# Substitutions in a minibinder designed against a Methanospirillum PBS lyase

The starting design is an 84-residue helical minibinder that lies across several helices of its target, a PBS lyase from Methanospirillum (possibly a single domain of it).

Target sequence: MNSHSTNKIAVLIKELYHPNKECRAKTVQKVVKYGNEAVEPLLSLLHDPDWRIRYRAAEALGLIRSIEPVQELIQACNDEKDHVRYMAAKSLGIIRDARAVQTLIHMLNDEHQYTRGIAATGLALIGDSTAKREIEAALARETDQTVKEKMIQSLKTLNGE

Starting binder: DAILDDFFIFVDPDDYFDFDRDLDDEPETESDRALRRAWRRVRRARGGSRRRQRRARLEFAALYVEAYNGDEERLEALQRARRR

Predicted starting complex, target first:
Amino acid sequence: MNSHSTNKIAVLIKELYHPNKECRAKTVQKVVKYGNEAVEPLLSLLHDPDWRIRYRAAEALGLIRSIEPVQELIQACNDEKDHVRYMAAKSLGIIRDARAVQTLIHMLNDEHQYTRGIAATGLALIGDSTAKREIEAALARETDQTVKEKMIQSLKTLNGE
Amino acid sequence: DAILDDFFIFVDPDDYFDFDRDLDDEPETESDRALRRAWRRVRRARGGSRRRQRRARLEFAALYVEAYNGDEERLEALQRARRR
Repeated sequence: MNSHSTNKIAVLIKELYHPNKECRAKTVQKVVKYGNEAVEPLLSLLHDPDWRIRYRAAEALGLIRSIEPVQELIQACNDEKDHVRYMAAKSLGIIRDARAVQTLIHMLNDEHQYTRGIAATGLALIGDSTAKREIEAALARETDQTVKEKMIQSLKTLNGE
Repeated sequence: DAILDDFFIFVDPDDYFDFDRDLDDEPETESDRALRRAWRRVRRARGGSRRRQRRARLEFAALYVEAYNGDEERLEALQRARRR
């Protein structure tokens, strides 16, 4: 990483605090274009006191699709804020590294319905068939119809359908 | 449909309109309203032809990239695909 890219990434990191949501979302995309060069700065943001910044960091790390941040994203799956847990799980599914499987299985029981759904989707994206029994058990307990549909689709994907 | 496959994994409209949107302090924008209308068209198209389904999904993706992604090359590619 050269100092020119480091300076540009630092400017973009500051822009993630912009009050306009379209600007923040577009800034994430600009950061993502730096690929692996942006990983270390983004990892620092996973510890920001503002959960919205932790959320955007998790999002960007998933979009980069590097396996480097996987352990830090696994830790973010325990965040106090439901939005951060959701985005960390989503990003782990996008990265598709098998180290996330046990964490995503655990999140099939998260209190937050969207996190349960994205966990099932993430397991299907990773493609580890050991998750099938756990998704079946979670489906049997699930009461939210949209989450059930995601779990059913995830099982179909894992079965090669 | 490689142009769309990863897009709908990353942007889950069922979560986006109920959960992802709520993380911002700002009210629903004109872009958000347009995206909601486009998503309804995607859902209605699910019983239709593959061509109709593809067109509706491309419309949603182009609106999202214009409002929230900003990648001009990707937007142009999506718009070219819509015209085929």

Binder Phe10, in helix 1, rests against target Leu63, Lys90 and Ile94. In helix 2, binder Asp15 and Phe19 meet target Tyr86 and Tyr114, while the following loop and helices 3 and 4 gather around target Lys21. All structures are predictions, and every binding outcome is computed from them rather than measured. Substitutions always refer to the binder, and each mutant is compared with the parent sequence, the best design up to that point.

## 1. D15N/E26D/Y68W

Binder Asp15 pairs with target Lys150, loop residue Glu26 hydrogen-bonds to the backbone of target Lys21, and binder Tyr68 covers target Lys21, Glu22 and Ala25. D15N/E26D/Y68W is predicted to impair binding and is set aside. Neutral Asn15 loses the salt bridge, and Asp26 trades its hydrogen bond for pairing with target Arg24. Trp68 keeps the packing but loses a backbone bond to target Lys26. Any of these losses could contribute.

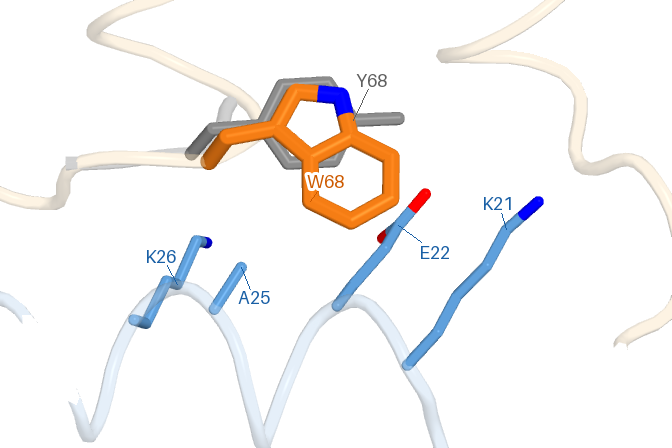
Y68W beside target Lys21, Glu22, Ala25 and Lys26, with the old side chain gray, the new one orange and target residues blue. Dashes in these pictures mark polar contacts in a single prediction; the text counts only contacts that most of the models share.

## 2. D15Y/D20L

In helix 2, Asp15 contacts target Tyr86, Tyr114 and Lys150, and Asp20 hydrogen-bonds to target Tyr55. Introducing D15Y/D20L raises predicted affinity, and this mutant becomes the parent sequence. Tyr15 hydrogen-bonds to target His83 and nestles among target Tyr86, His112 and Tyr114. Leu20 meets target Lys21, and binder Phe19 moves toward target Trp51 and Tyr55. Broader aromatic packing plausibly offsets the lost polar bonds, though neither substitution is isolated.

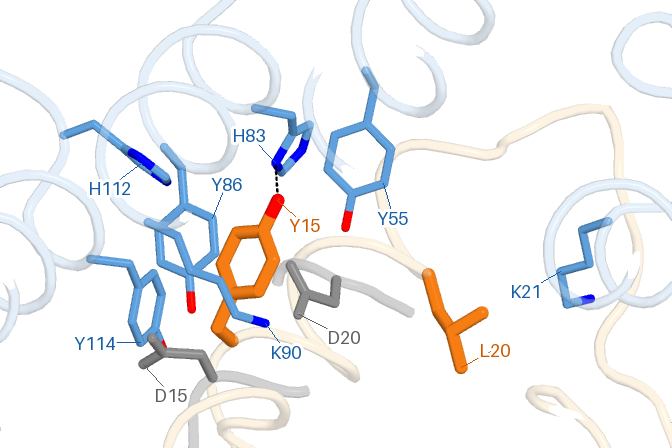
D15Y/D20L among target Lys21, Tyr55, His83, Tyr86, His112 and Tyr114.

## 3. F10E/E66D/Y68R

Binder Phe10 lies against target Leu63, Lys90 and Ile94. In helix 4, Glu66 makes a backbone hydrogen bond with target Lys26, and Tyr68 covers target Lys21, Glu22 and Ala25. With F10E/E66D/Y68R, the modelled binder binds about as before, so the parent sequence stays. Glu10 gains a salt bridge to target Arg65. This may offset reduced packing, the lost bond at position 66 and the like charges of binder Arg68 and target Lys21.

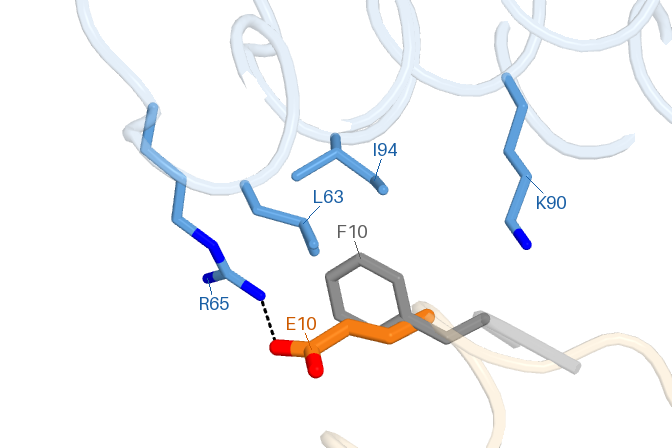
F10E near target Leu63, Arg65, Lys90 and Ile94.

## 4. Y15Q/D32E/N69D

Binder Tyr15 occupies the aromatic patch around target His83, Asp32 of helix 3 pairs with target Lys21, and Asn69 of helix 4 touches target Gln29. For Y15Q/D32E/N69D, computed affinity declines sharply, and the mutant is dropped. Gln15 retains only target Tyr114, Asp69 leaves target Gln29, and the binder shifts position. Because Glu32 keeps its salt bridge, the other substitutions are the likelier causes.

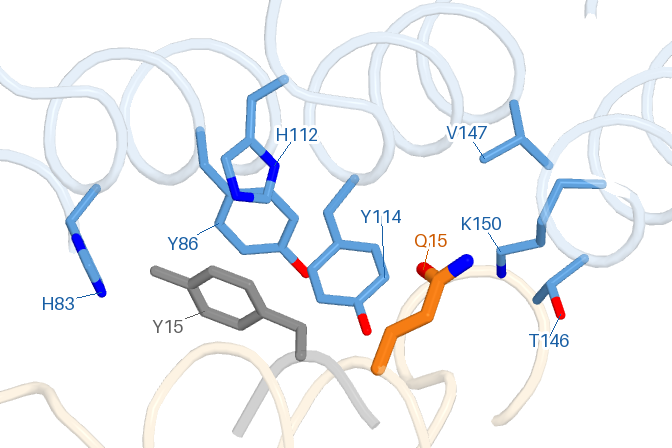
Y15Q near target His83, Tyr86, His112 and Tyr114.

## 5. F17M/V42L

Neither Phe17 in helix 2 nor Val42 in helix 3 touches the target consistently. F17M/V42L improves predicted binding and is carried forward. The new side chains also make no lasting target contact, so the interface does not explain the gain.

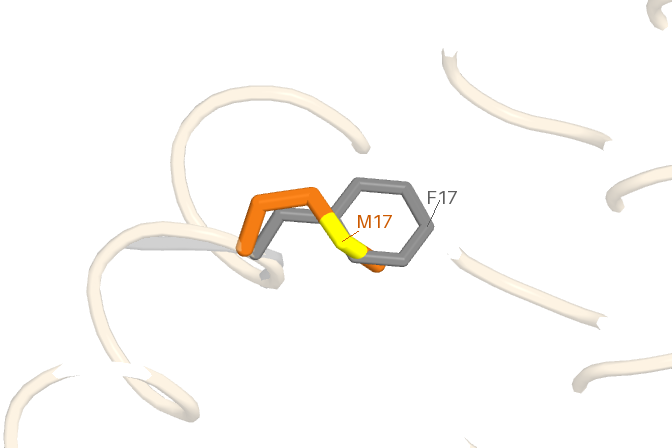
F17M, with no target residue close enough to be drawn.

## 6. L20F/Y68R

Binder Leu20 now only grazes target Lys21, while binder Tyr68 covers target Lys21, Glu22 and Ala25. Introducing L20F/Y68R greatly lowers predicted affinity, and the parent sequence is kept. Phe20 reaches target Tyr55 and Arg56, and Arg68 pairs with target Glu22 but sits near positive Lys21. Binder Asp22 loses contact with target Lys81 and His83. Since mutant 3 tolerates Arg68, suspicion falls on Phe20 or the combination.

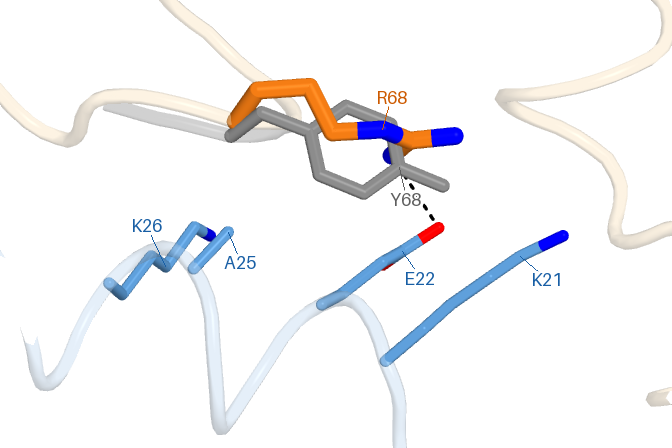
Y68R beside target Lys21, Glu22, Ala25 and Lys26.

## 7. I9L/V11F/Y15G

Ile9 of helix 1 contacts target Leu125, loop residue Val11 brushes target Lys90, and binder Tyr15 fills the aromatic patch. The I9L/V11F/Y15G mutant is expected to bind more loosely and is not kept. Leu9 preserves its contact, and Phe11 makes no consistent one. Glycine leaves the patch nearly empty and tends to destabilize helices, making Y15G the likeliest cause.

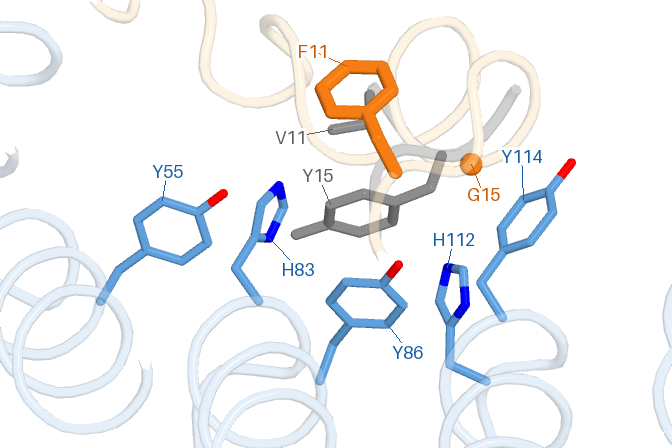
Y15G and V11F with target Tyr55, His83, Tyr86, His112 and Tyr114.

## 8. D14Y/D18L/S31N

Asp14 and Asp18 of helix 2 both lean on target Tyr114, and Ser31 of helix 3 lies at the edge of target Glu22. For D14Y/D18L/S31N, predicted affinity declines, leaving the parent sequence in place. Leu18 stays against target Tyr114 and Asn31 hydrogen-bonds to target Glu22, but Tyr14 only skims target Thr146. The binder shifts, pulling its Tyr15 off target His83 and His112, which may outweigh the new bond.

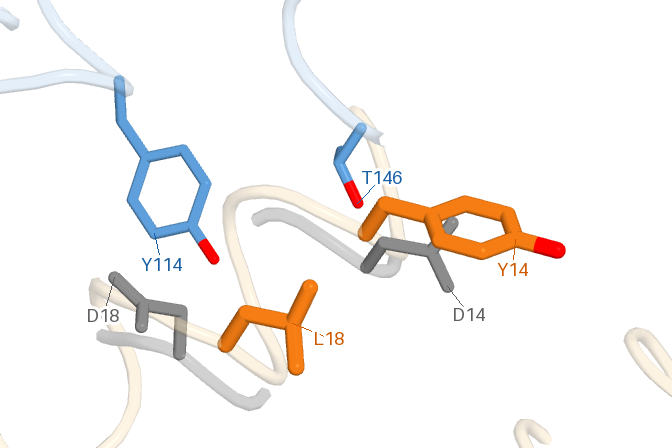
D18L and D14Y near target Tyr114 and Thr146, with the old binder superposed on the new pose.

## 9. Y15R/Y68F

Binder Tyr15 hydrogen-bonds to target His83 within the aromatic patch, and binder Tyr68 covers target Lys21, Glu22 and Ala25. Y15R/Y68F severely impairs modelled binding and is discarded. Phe68 preserves the packing, whereas Arg15 keeps target Tyr86 and Tyr114 but loses His83 and His112. A positive charge may also suit this site poorly, since target Lys150 is nearby.

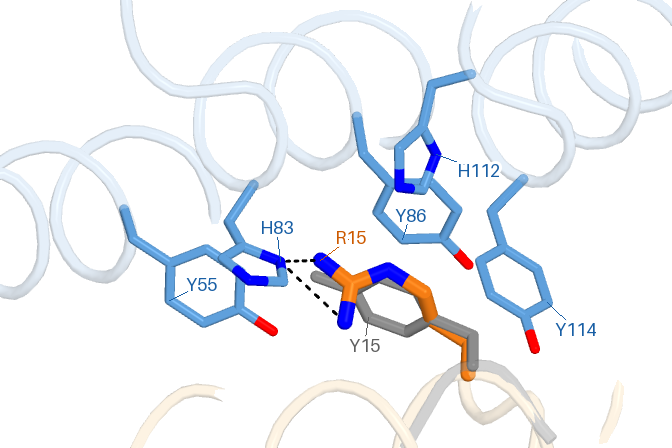
Y15R among target Tyr55, His83, Tyr86, His112 and Tyr114.

## 10. Y15D/D18N/A62R

Binder Tyr15 sits in the aromatic patch, binder Asp18 touches target Tyr114, and Ala62 of helix 4 has no regular partner. Introducing Y15D/D18N/A62R leaves predicted affinity about unchanged, and the parent sequence stays. In a shifted pose, Asp15 regains its hydrogen bond to target Tyr86 and salt bridge to target Lys150. Asn18 keeps its contact, and Arg62 adds none. Charge pairing thus appears to be an alternative to aromatic packing at position 15.

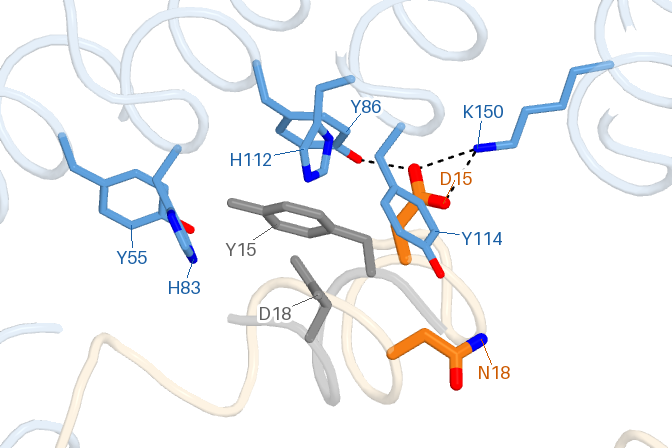
Y15D/D18N near target His83, Tyr86, Tyr114 and Lys150.

## 11. L20F/E66K/Y68R

Binder Leu20 grazes target Lys21, binder Glu66 makes a backbone bond with target Lys26, and binder Tyr68 covers the surface around target Glu22. With L20F/E66K/Y68R, the binder is predicted to bind far more loosely, and the mutant is dropped. Phe20 gains nothing, Lys66 loses the bond, and Arg68 approaches target Lys21. Repulsion from the target lysines may contribute, but mutant 6 shows a large decline without E66K.

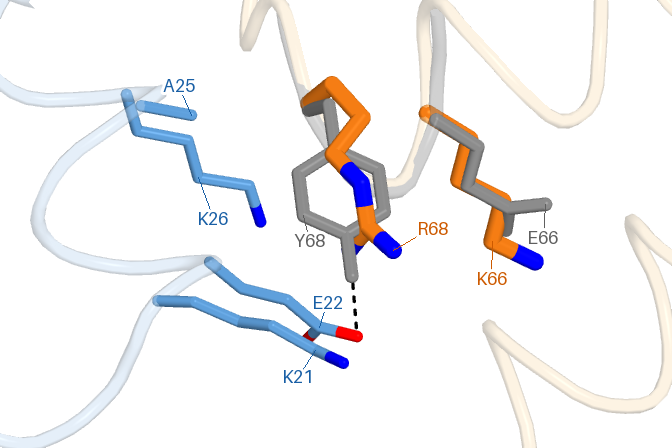
Y68R and E66K beside target Lys21, Glu22, Ala25 and Lys26.

## 12. V11F/D18R/W39R

Binder Val11 brushes target Lys90, binder Asp18 leans on target Tyr114, and Trp39 of helix 3 has no stable target contact. For V11F/D18R/W39R, computed affinity improves, giving a new parent sequence. Arg18 lies at the fringe of target His83 and Tyr114, while Phe11 and Arg39 engage nothing consistently. These contacts do not account for the improvement.

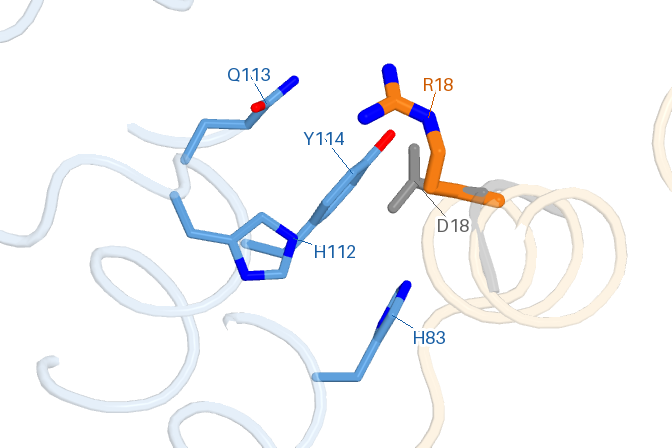
D18R near target His83, His112, Gln113 and Tyr114.

## 13. R21D/N69S/R74L

Binder Asn69 touches target Gln29, whereas Arg21 of helix 2 and Arg74 of helix 5 have no regular target partners. R21D/N69S/R74L improves predicted binding and is carried forward. The smaller Ser69 makes only light contact, and binder Asp71 now meets target Gln29. Binder Phe10 gains target Ile118 while losing a backbone bond to target Lys90. Asp21 and Leu74 remain unengaged, so the benefit may be indirect.

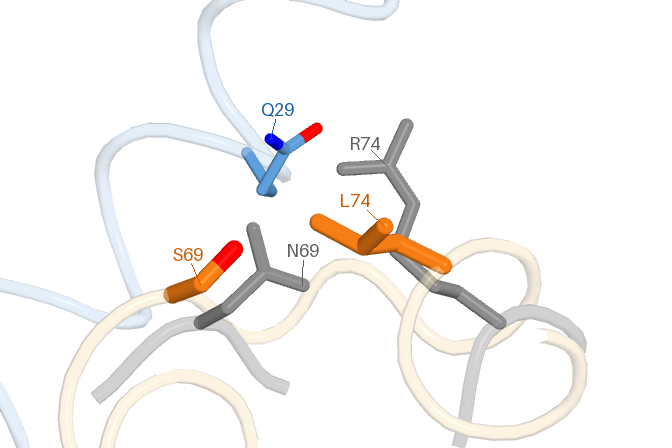
N69S and R74L with target Gln29.

## 14. F10Q/Y15N/F19A

Binder Phe10 now rests among target Lys90, Ile94, Ile118, Thr121 and Leu125. Binder Tyr15 fills its patch, and binder Phe19 contacts target Trp51, Tyr55 and His83. Introducing F10Q/Y15N/F19A lowers predicted affinity, so the parent sequence is retained. Gln10 loses target Ile94 and Thr121, Asn15 loses target His83 and His112, and Ala19 scarcely reaches the surface. New hydrogen bonds from binder residues 10 to 12 apparently cannot replace the lost rings.

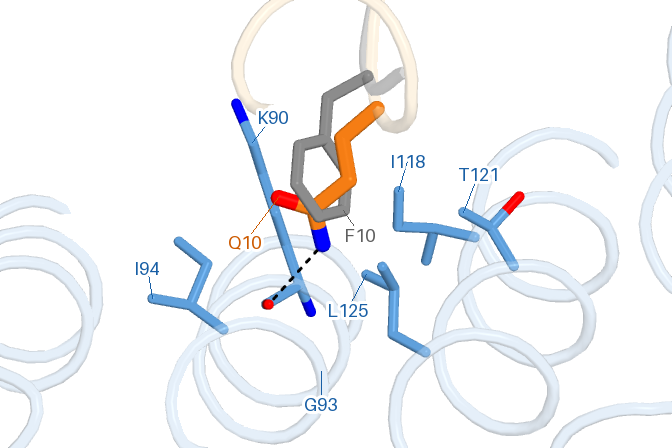
F10Q among target Lys90, Ile94, Ile118, Thr121 and Leu125.

## 15. D22Q/D71T

Asp22 of helix 2 hydrogen-bonds to target His83 despite lying near negative target Asp82, and loop residue Asp71 touches target Gln29. With D22Q/D71T, modelled binding is much looser, and the mutant is set aside. Gln22 keeps the bond and removes the like-charge pairing. Thr71 largely withdraws from target Gln29, and binder Tyr15 loses target His112. These small changes do not readily explain so large a decline.

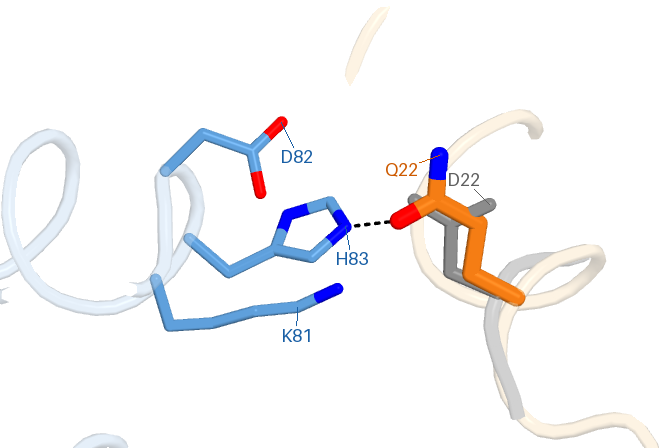
D22Q beside target Lys81, Asp82 and His83.

## 16. F10I/Y68N

Binder Phe10 spans the largely hydrophobic surface around target Ile94, and binder Tyr68 covers target Lys21, Glu22 and Ala25. For F10I/Y68N, predicted affinity declines, and the parent sequence stands. Ile10 no longer reaches target Ile118, Thr121 or Leu125. Asn68 gains a backbone bond to target Lys26 but uncovers target Lys21 and Glu22. The reduced coverage is a plausible cause.

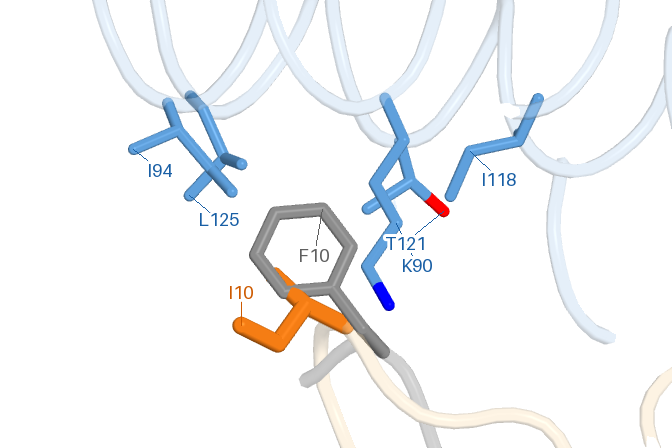
F10I among target Lys90, Ile94, Ile118, Thr121 and Leu125.

## 17. F19L/D22E/P27F

Binder Phe19 contacts target Trp51, Tyr55 and His83, binder Asp22 bonds to target His83, and loop residue Pro27 makes a backbone bond with target Lys21. F19L/D22E/P27F is predicted to impair binding greatly and is not adopted. Leu19 keeps the same partners and Glu22 adds a salt bridge to target Lys81. However, Phe27 disengages, binder Glu26 leaves target Lys21, and binder Asp14 and Arg18 leave target Tyr114. Losing proline's rigidity may reshape the loop, although its role is not isolated.

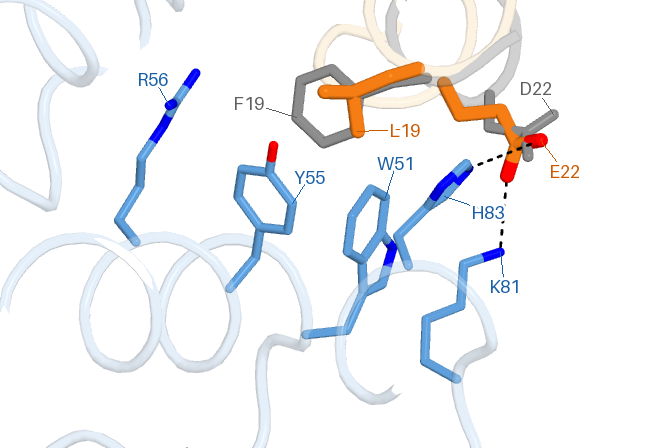
D22E and F19L near target Trp51, Tyr55, Arg56, Lys81 and His83.

## The best design and what the target favors

Mutant 13 is the best overall, with a confidently modelled interface and much stronger predicted binding than the start. It carries V11F/D15Y/F17M/D18R/D20L/R21D/W39R/V42L/N69S/R74L.

Final binder: DAILDDFFIFFDPDYYMRFLDDLDDEPETESDRALRRARRRLRRARGGSRRRQRRARLEFAALYVEAYSGDEELLEALQRARRR

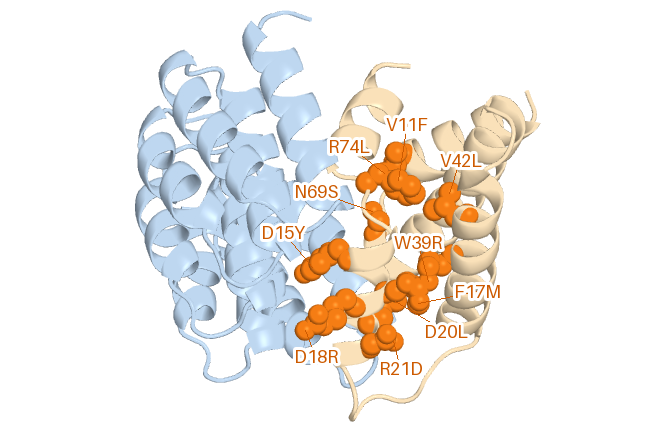
The final complex, with the target pale blue, the binder pale orange and side chains that differ from the start as orange spheres.

Every mutant combines substitutions, so preferences at single positions are inferences. The predictions favor aromatic side chains at the center of the interface: binder Tyr15 among target His83, Tyr86, His112 and Tyr114, and binder Phe19 against target Trp51 and Tyr55. Aspartate paired with target Lys150 is a workable alternative at position 15. On the flanks, they favor binder Ile9 and Phe10 near target Leu125, and binder Tyr68 over target Lys21, Glu22 and Ala25, although one mutant tolerates Glu10 and Arg68 together.

Polar contacts complete the modelled interface. Binder Glu26 pairs with target Arg24 and Arg52, binder Asp32 with target Lys21, and binder Arg18, in the final model, with target Asp82. Binder Asp22 and Pro27 seem best left in place.

The predictions disfavor mutants with glycine, asparagine, glutamine or arginine at position 15, glutamine or isoleucine at position 10, or Phe20 combined with Arg68. An added salt bridge does not guarantee better predicted binding, and some gains arise from residues with no lasting target contact.